# Reading the interface between a minibinder and MUTM homolog-1

The starting design is a 64-residue, three-helix minibinder against MUTM homolog-1 from flowering plants. Helix 1 lies along the target and supplies most of the contacts, helix 2 meets a basic loop, and helix 3 touches a hydrophobic patch.

Target sequence: MPELPEVEAARRAIEENCLGKKIKRVIIADDNKVIHGISPSDFQTSILGKTIISARRKGKNLWLELDSPPFPSFQFGMAGAIYIKGVAVTKYKRSAVKDSEEWPSKYSKFFVELDDGLELSFTDKRRFAKVRLLANPTSVSPISELGPDALLEPMTVDEFAESLAKKKITIKPLLLDQGYISGIGNWIADEVLYQARIHPLQTASSLSKEQCEALHTSIKEVIEKAVEVDADSSQFPSYWIFHNREKKPGKAFVDGLNPTFHTQTLYLPAKVHKTVGSVVLSTSNCSC

Starting design: MTEAQYVSLFESFLEFFYKVFKNLMALKGIEPTDEDYDEFMDENSPPYKKYKKLYDKYRKEARQ

Here is the predicted structure of the unmutated complex.
């Protein structure tokens, strides 16, 4: 799913291409799972004719500041993506939609045409994103409840160590908790733990001072590098375990010791891994 | 819990359940389509309901 670097790349693309331009045309998808708490027609009426002033981000959430509220807000979910017609914008691999002559894409949830003819779309082919229209995005859930942004608001190493010492849960779920630090998802959590040589099952409060320092450094370096290259994974250092994530998913799932394995399954007992196999078999269509 | 924490847990479940889907498709030797994914990940599907319940139970226990 998209994490801080992919969302920041989208924010920068909007900042570089869309600021100061008036919204001439709006198409909001009739999708009440994704378009949250407002009708498509009310959303369109509320933003038509307004000027984009800035693009803002906290964690994995992006919003457009317009010349007057309310503001479009995007929780990217599993497959959210920003498209700007004629502009290359880096996307998380599983967020990409097929090339189409049709603009906006059939997966578009939010589309605007700007007064210079530029077209901007937010797509979500998996329908787990949330698109909201908010008077003050930073004062309401979920954005008001996000922990410090991992890029713009990093804890000091001492603050980080002190906060870890209070946490009895396993380190990987803590890093994934957007209320603790915002913007870290699965691939960043795996990368920083691997580079810091910290087992993803280690209890956060049991990390040594040296482990806290190594983890703090790894978080900073991974996020800054990924953002520097606009989340273009072809430019990630070749030694990052990121490049091994999608290899042999069955073996990685069973092994549990593979550092590219999704550690969320490591919290589940061996009987749950066996149950996964049983559910897979039982969901096969069988006339018996 | 806060909405931000709920989103974190829900996204964690979706990543886990996506991995279950990929492993199922690999075991069957199937290259999955978007439609295969959407059917499996439907919140009303029997596998989704079962794994969501199991995931929530073990996550609650792991926080203690």
């Amino acid at each position: 799913m998209p994490e801080l670097p992919e969302v920041e790349a989208a924010r920068r693309a909007i900042e570089e291409n869309c600021l100061g331009k008036k919204i001439k045309r709006v198409i909001i998808a009739d999708d009440n799972k994704v378009i949250h708490g407002i009708s498509p027609s009310d959303f369109q009426t509320s933003i038509l004719g307004k000027t984009i002033i800035s693009a803002r981000r906290k964690g994995k959430n992006l919003w457009l500041e317009l010349d007057s509220p309310p503001f479009p807000s995007f929780q990217f979910g599993m497959a959210g993506a920003i498209y700007i017609k004629g502009v290359a914008v880096t996307k998380y691999k599983r967020s990409a939609v097929k090339d189409s002559e049709e603009w906006p894409s059939k997966y578009s949830k939010f589309f605007v045409e700007l007064d210079d003819g530029l077209e901007l779309s937010f797509t979500d082919k998996r329908r787990f994103a949330k698109v909201r229209l908010l008077a003050n995005p930073t004062s309401v859930s979920p954005i008001s409840e996000l922990g410090p942004d991992a890029l713009l608001e990093p804890m000091t190493v001492d603050e980080f160590a002190e906060s870890l010492a209070k946490k009895k849960i396993t380190i990987k779920p803590l890093l994934l908790d957007q209320g603790y630090i915002s913007g870290i998802g699965n691939w960043i959590a795996d990368e920083v733990l691997y580079q810091a040589r910290i087992h993803p099952l280690q209890t956060a409060s049991s990390l040594s001072k040296e482990q806290c320092e190594a983890l703090h450094t790894s978080i900073k370096e991974v996020i800054e590098k990924a953002v520097e290259v606009d989340a273009d994974s072809s430019q990630f250092p070749s030694y990052w375990i990121f490049h091994n994530r999608e290899k042999k998913p069955g073996k990685a799932f069973v092994d549990g010791l593979n550092p590219t394995f999704h550690t969320q399954t490591l919290y589940l007992p061996a009987k749950v891994h066996k149950t996964v196999g049983s559910v897979v078999l039982s969901t096969s269509n069988c006339s018996c | 819990m806060t909405e931000a924490q709920y989103v974190s847990l829900f996204e964690s479940f979706l990543e886990f359940f996506y991995k279950v889907f990929k492993n199922l498709m690999a075991l069957k030797g199937i290259e999955p389509t978007d439609e295969d994914y959407d059917e499996f990940m439907d919140e009303n599907s029997p596998p989704y309901k079962k794994y969501k319940k199991l995931y929530d139970k073990y996550r609650k226990e792991a926080r203690q």

All structures and binding effects described here are computed predictions, not measurements. Each design is built from and compared with the current lead, initially the starting design.

## The ends of the binder

T2I/Y58I underperforms the starting design in silico. Binder T2 rests against target E145, and binder Y58 against target L268 and P269. Neither isoleucine keeps a stable contact, and the binder sits differently. Either loss could be responsible.

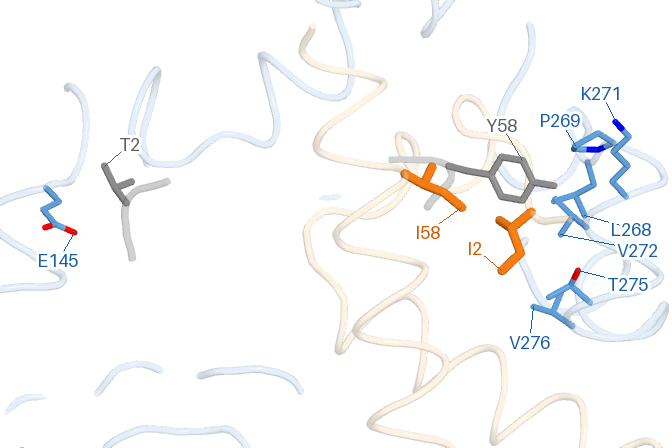
T2I/Y58I near target E145, L268 and P269, with old side chains gray, new ones orange and target residues blue. Here and below, any dashes link polar atoms that lie close in one sampled model; the description keeps to bonds found in a majority of the models.

E43L/A62G brings a large predicted loss. Beforehand, binder E43 only grazes target K33, and binder A62 has no consistent partner; afterward, the binder cannot be placed reliably. Those sparse contacts explain little, though glycine may weaken helix 3.

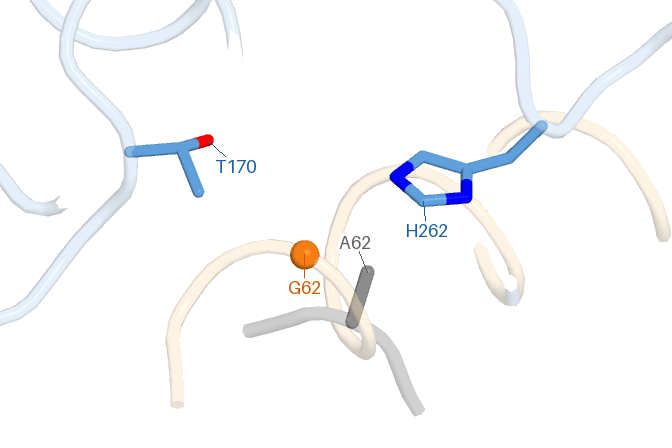
A62G beside target T170 and H262.

## The middle of helix 1 and the end of helix 3

S12N scores above the starting design and becomes the current lead. The serine touches target Q264, whereas the asparagine lies against target L176. As the binder shifts, its Q5 gains a hydrogen bond to target D177, while its Y51 and Y58 lose their hydrophobic contacts. The slightly longer polar side chain may favor a better seating of helix 1.

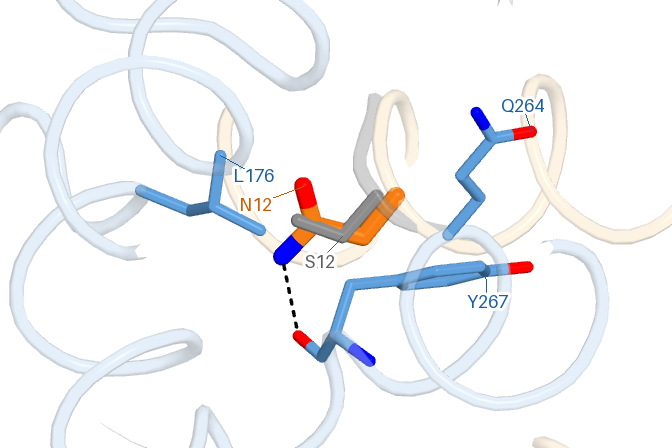
S12N among target L176, Q264 and Y267.

R59M scores about level with the current lead and is not kept. The arginine skims target V272, while the methionine settles against target P173 and Y267. That pairing suits a nonpolar side chain, but binder E15 also moves near target E3, and their repulsion may offset any benefit.

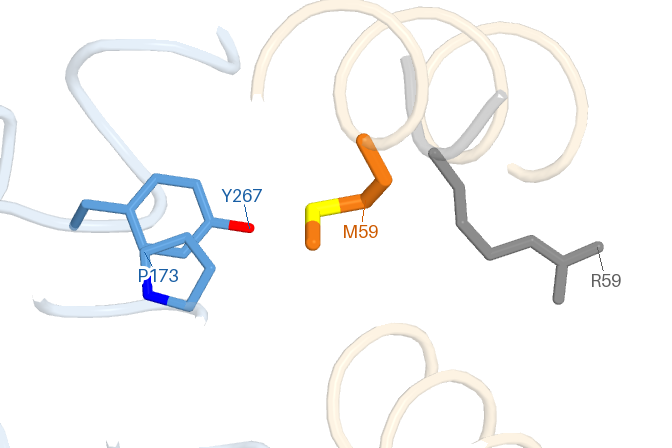
R59M near target P173 and Y267, with the old binder overlaid on the new pose.

F17L gives a predicted gain and joins S12N in the current lead. The phenylalanine only brushes target Y267, and the leucine has no regular partner, so the effect is probably indirect. In the shifted pose, binder E15 reaches target M78 and binder D34 leans on target R126, although the hydrogen bond from binder Q5 disappears.

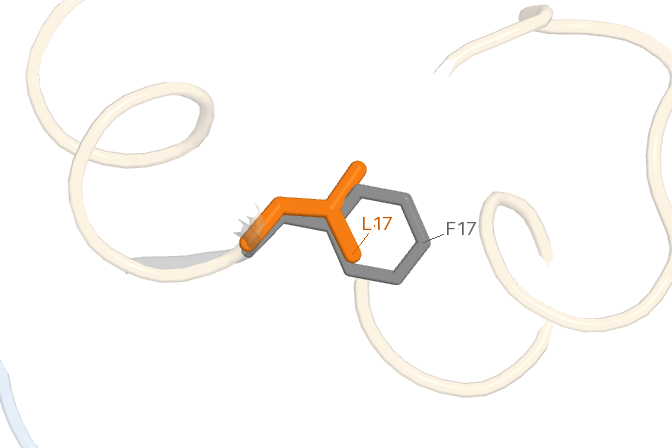
F17L, with no target residue near enough to be drawn.

## The binder's N-terminus

With T2Y, the design falls far below the current lead in silico. The contact between binder T2 and target E145 vanishes, and binder E3 loses its hold on target S141, P142 and E145. New contacts from binder Q5 and L9 to target L201 evidently do not compensate. Like isoleucine before it, tyrosine may be too bulky or too hydrophobic here.

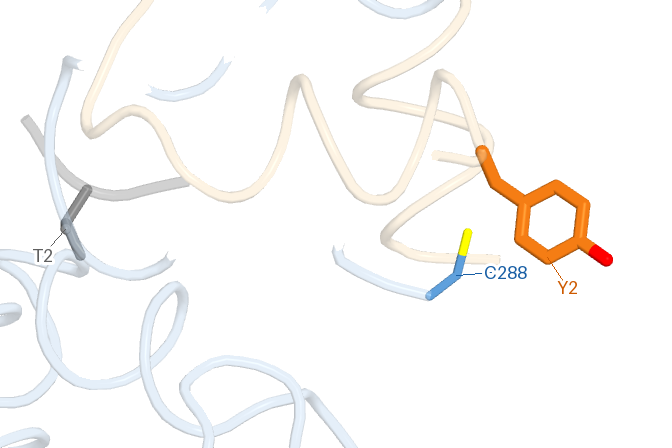
T2Y near target C288, with the old binder overlaid on the new pose.

A4L produces a large predicted loss. Binder A4 nestles against target E145 and hydrogen-bonds to it through the binder backbone. Leucine does neither, and binder T2 and E3 lose contacts too. Backbone hydrogen bonds require a close approach, which a larger side chain probably obstructs.

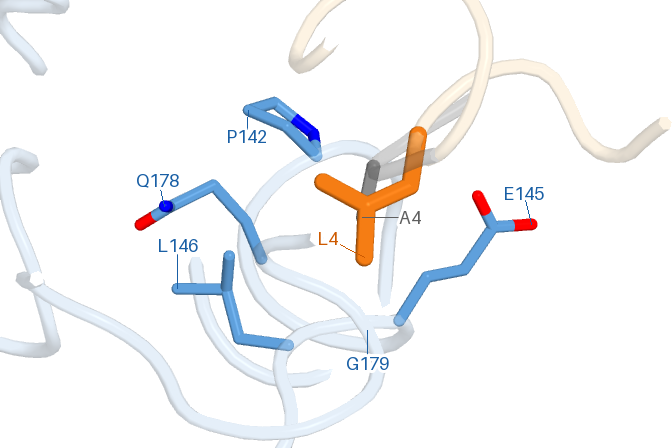
A4L among target P142, E145, L146 and Q178.

## Along helix 1 and the flank of helix 3

E15K/E31L scores far below the current lead. Binder E15 hydrogen-bonds to the backbone of target M1, touches target M78 and N186, and forms a salt bridge with target R94. Binder E31 merely grazes target K248. With both replaced, no reliable pose emerges. Putting lysine beside the target's arginine is the likelier cause, but neither change is tested alone.

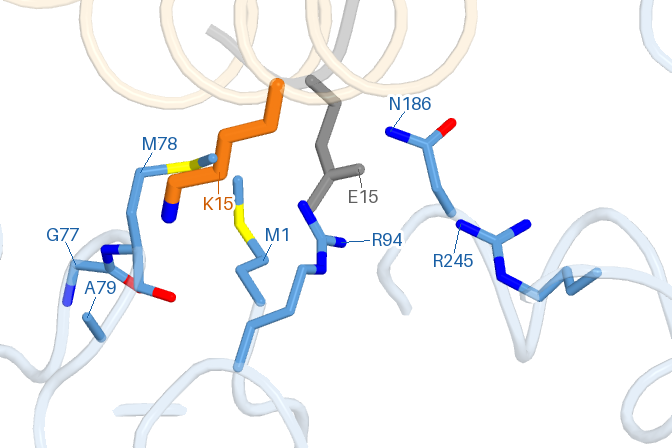
E15K near target M1, M78, R94 and N186, with the variant overlaid on the earlier pose.

Q5F/F16W is a predicted loss. Binder F5 makes fuller contact with target D177 than the glutamine does, but W16 gives up the phenylalanine's contacts with target Y267 and L268. Binder V7 also leaves target Q75. The larger ring may fit poorly, or a nonpolar ring may be a poor neighbor for aspartate.

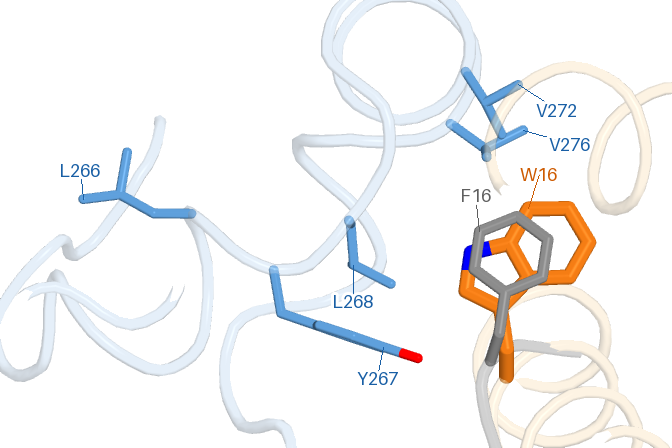
F16W near target L266, Y267 and L268.

K28D underperforms in silico. The lysine has no lasting target contact, and the aspartate hardly reaches target K274, forming no salt bridge. Meanwhile, binder F16 slips away from target L268. That loss, or aspartate's low preference for helices, could account for the result.

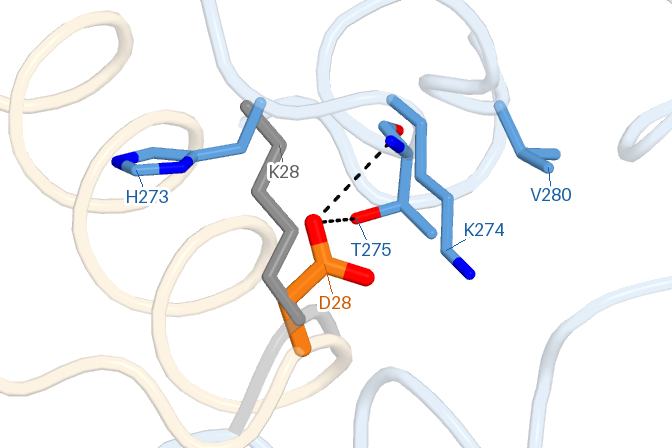
K28D near target H273, K274 and T275.

Y51W leaves the prediction essentially unchanged and is not carried forward. The tyrosine has only a glancing contact with target V279, and the tryptophan finds no stable partner. This position appears to contribute little in the current lead.

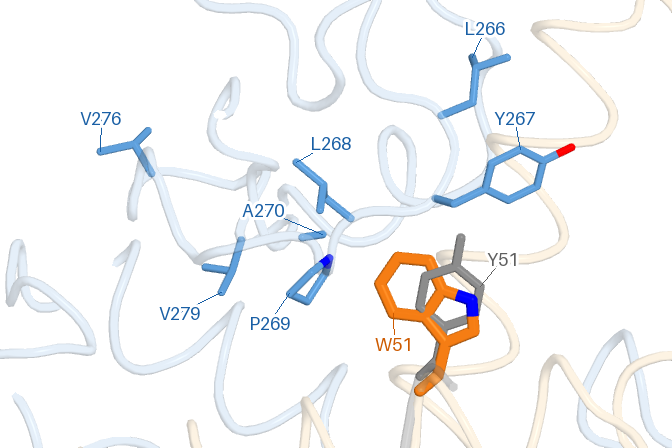
Y51W with target L268, V276 and V279 among its surroundings.

## Around target M78, R94 and L266

Y18E/R59M outperforms the current lead in silico, and both changes are kept. Binder Y18 simply rests on target R94, whereas E18 forms a salt bridge with it and touches target M78. Binder M59 meets target P173, where the arginine has no steady partner. The gain comes despite binder E11 and E15 losing their salt bridges to target K60 and R94. Since R59M alone is neutral in an earlier lead, the new charge pair plausibly matters more, though Y18E is never tested separately.

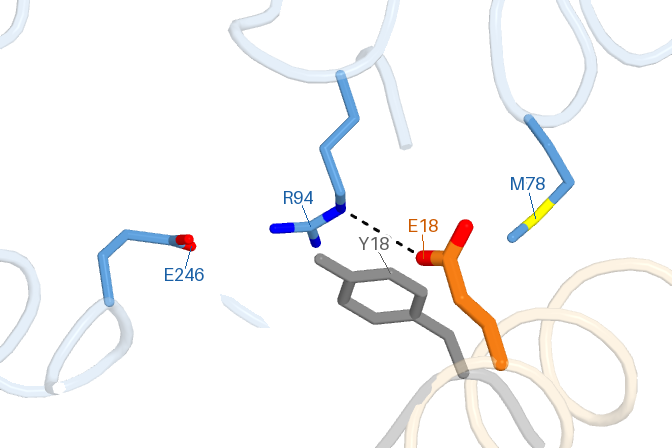
Y18E beside target M78, R94 and E246.

For L14Y, the predicted loss against this new lead is large. Both side chains contact target M78 and F128, yet the binder adopts a different pose. The unchanged partners do not explain the loss; tyrosine's size and hydroxyl may be hard to accommodate on this nonpolar surface.

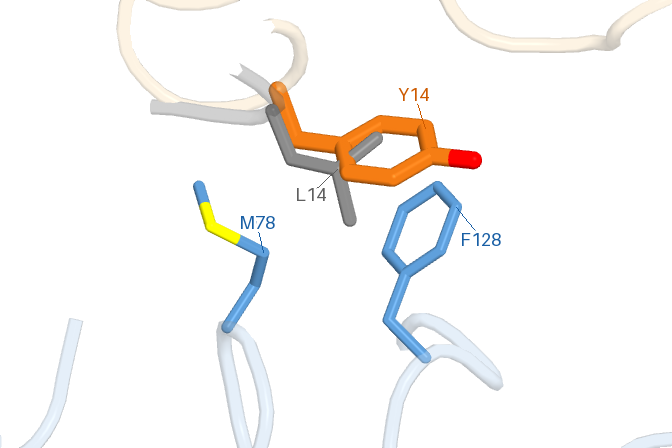
L14Y against target M78 and F128.

F16K scores below the current lead. The phenylalanine now lies against target L266, and the lysine loses that contact. Binder D34 also trades a salt bridge with target K125 for a hydrogen bond to target Y107. Neither lysine nor tryptophan holds this patch, suggesting that both nonpolar character and size matter.

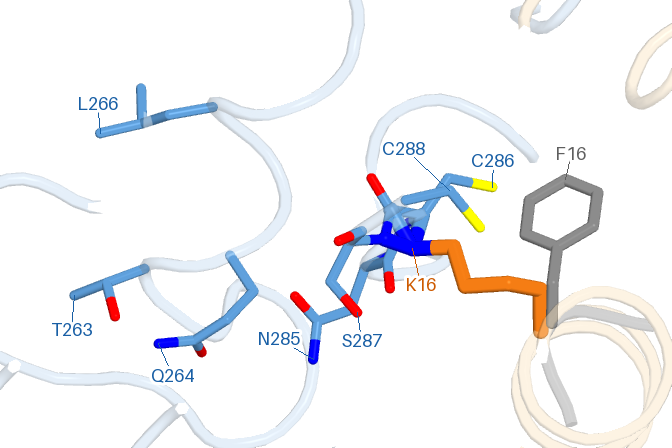
F16K near target T263, Q264 and L266.

## The basic loop and the central interface

L24R/D38L results in a predicted loss. Binder position 24 makes no consistent target contact with either side chain. Binder D38 forms a salt bridge with target R126, which leucine can touch but cannot neutralize. Losing that pairing is a reasonable explanation, although an indirect effect of L24R remains possible.

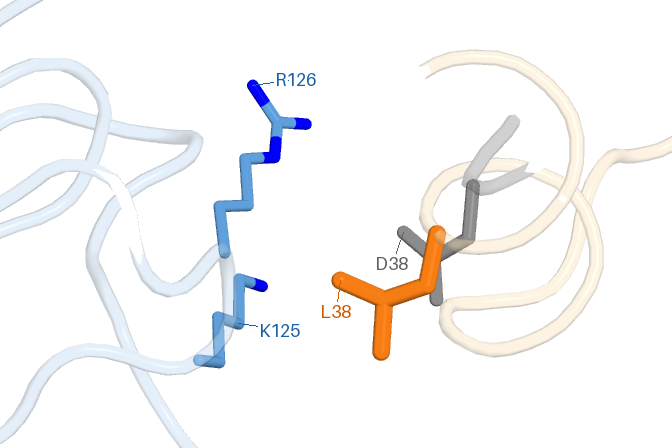
D38L beside target K125 and R126.

E11P/L54M underperforms by a wide margin in silico. Binder E11 touches target M1 and hydrogen-bonds to target Q75, while binder L54 meets target L266. In the rearranged complex, P11 lies by target L176 and N186, and M54 by target V272 and T275. Proline lacks the backbone amide hydrogen a helix relies on and may distort helix 1, but the two effects cannot be separated.

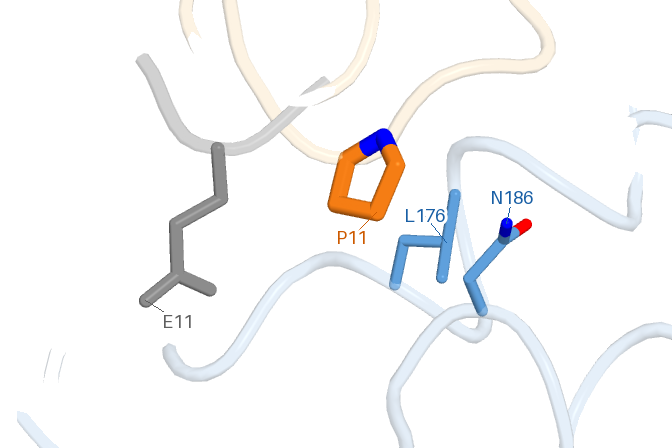
E11P near target L176 and N186, with the old binder overlaid on the new pose.

## The interface as a whole

The best design overall carries S12N/F17L/Y18E/R59M. It scores far above the starting design, and its interface is predicted with confidence.

Final design: MTEAQYVSLFENFLEFLEKVFKNLMALKGIEPTDEDYDEFMDENSPPYKKYKKLYDKYMKEARQ

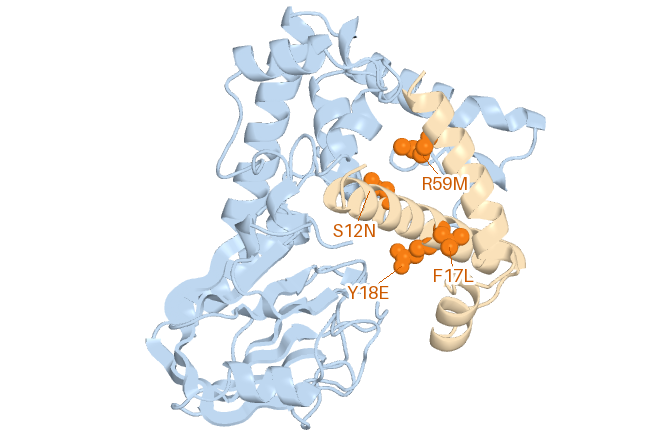
The final complex, with the target pale blue, the binder pale orange and side chains that differ from the start as orange spheres.

The predictions favor a binder whose first helix carries most of the interface. Its N-terminus needs compact side chains, T2 and A4, to approach target E145. Farther along, the preferred residues are N12 beside target L176, L14 against target M78 and F128, and F16 against target L266. Just off the interface, leucine is favored over phenylalanine at binder position 17.

Acidic binder residues suit the polar and basic sites: E11 at target Q75, E15 at target M1 and N186, E18 at target R94, and D34 and D38 at the target's K125–R126 loop. Binder M59 fits against target P173 but shows no predicted benefit alone.

The single changes argue against bulky side chains at binder positions 2 and 4, tyrosine at 14, lysine at 16 and aspartate at 28. With less certainty, the paired changes also argue against reversing the charge at 15, removing it at 38, or placing proline or glycine in the helices.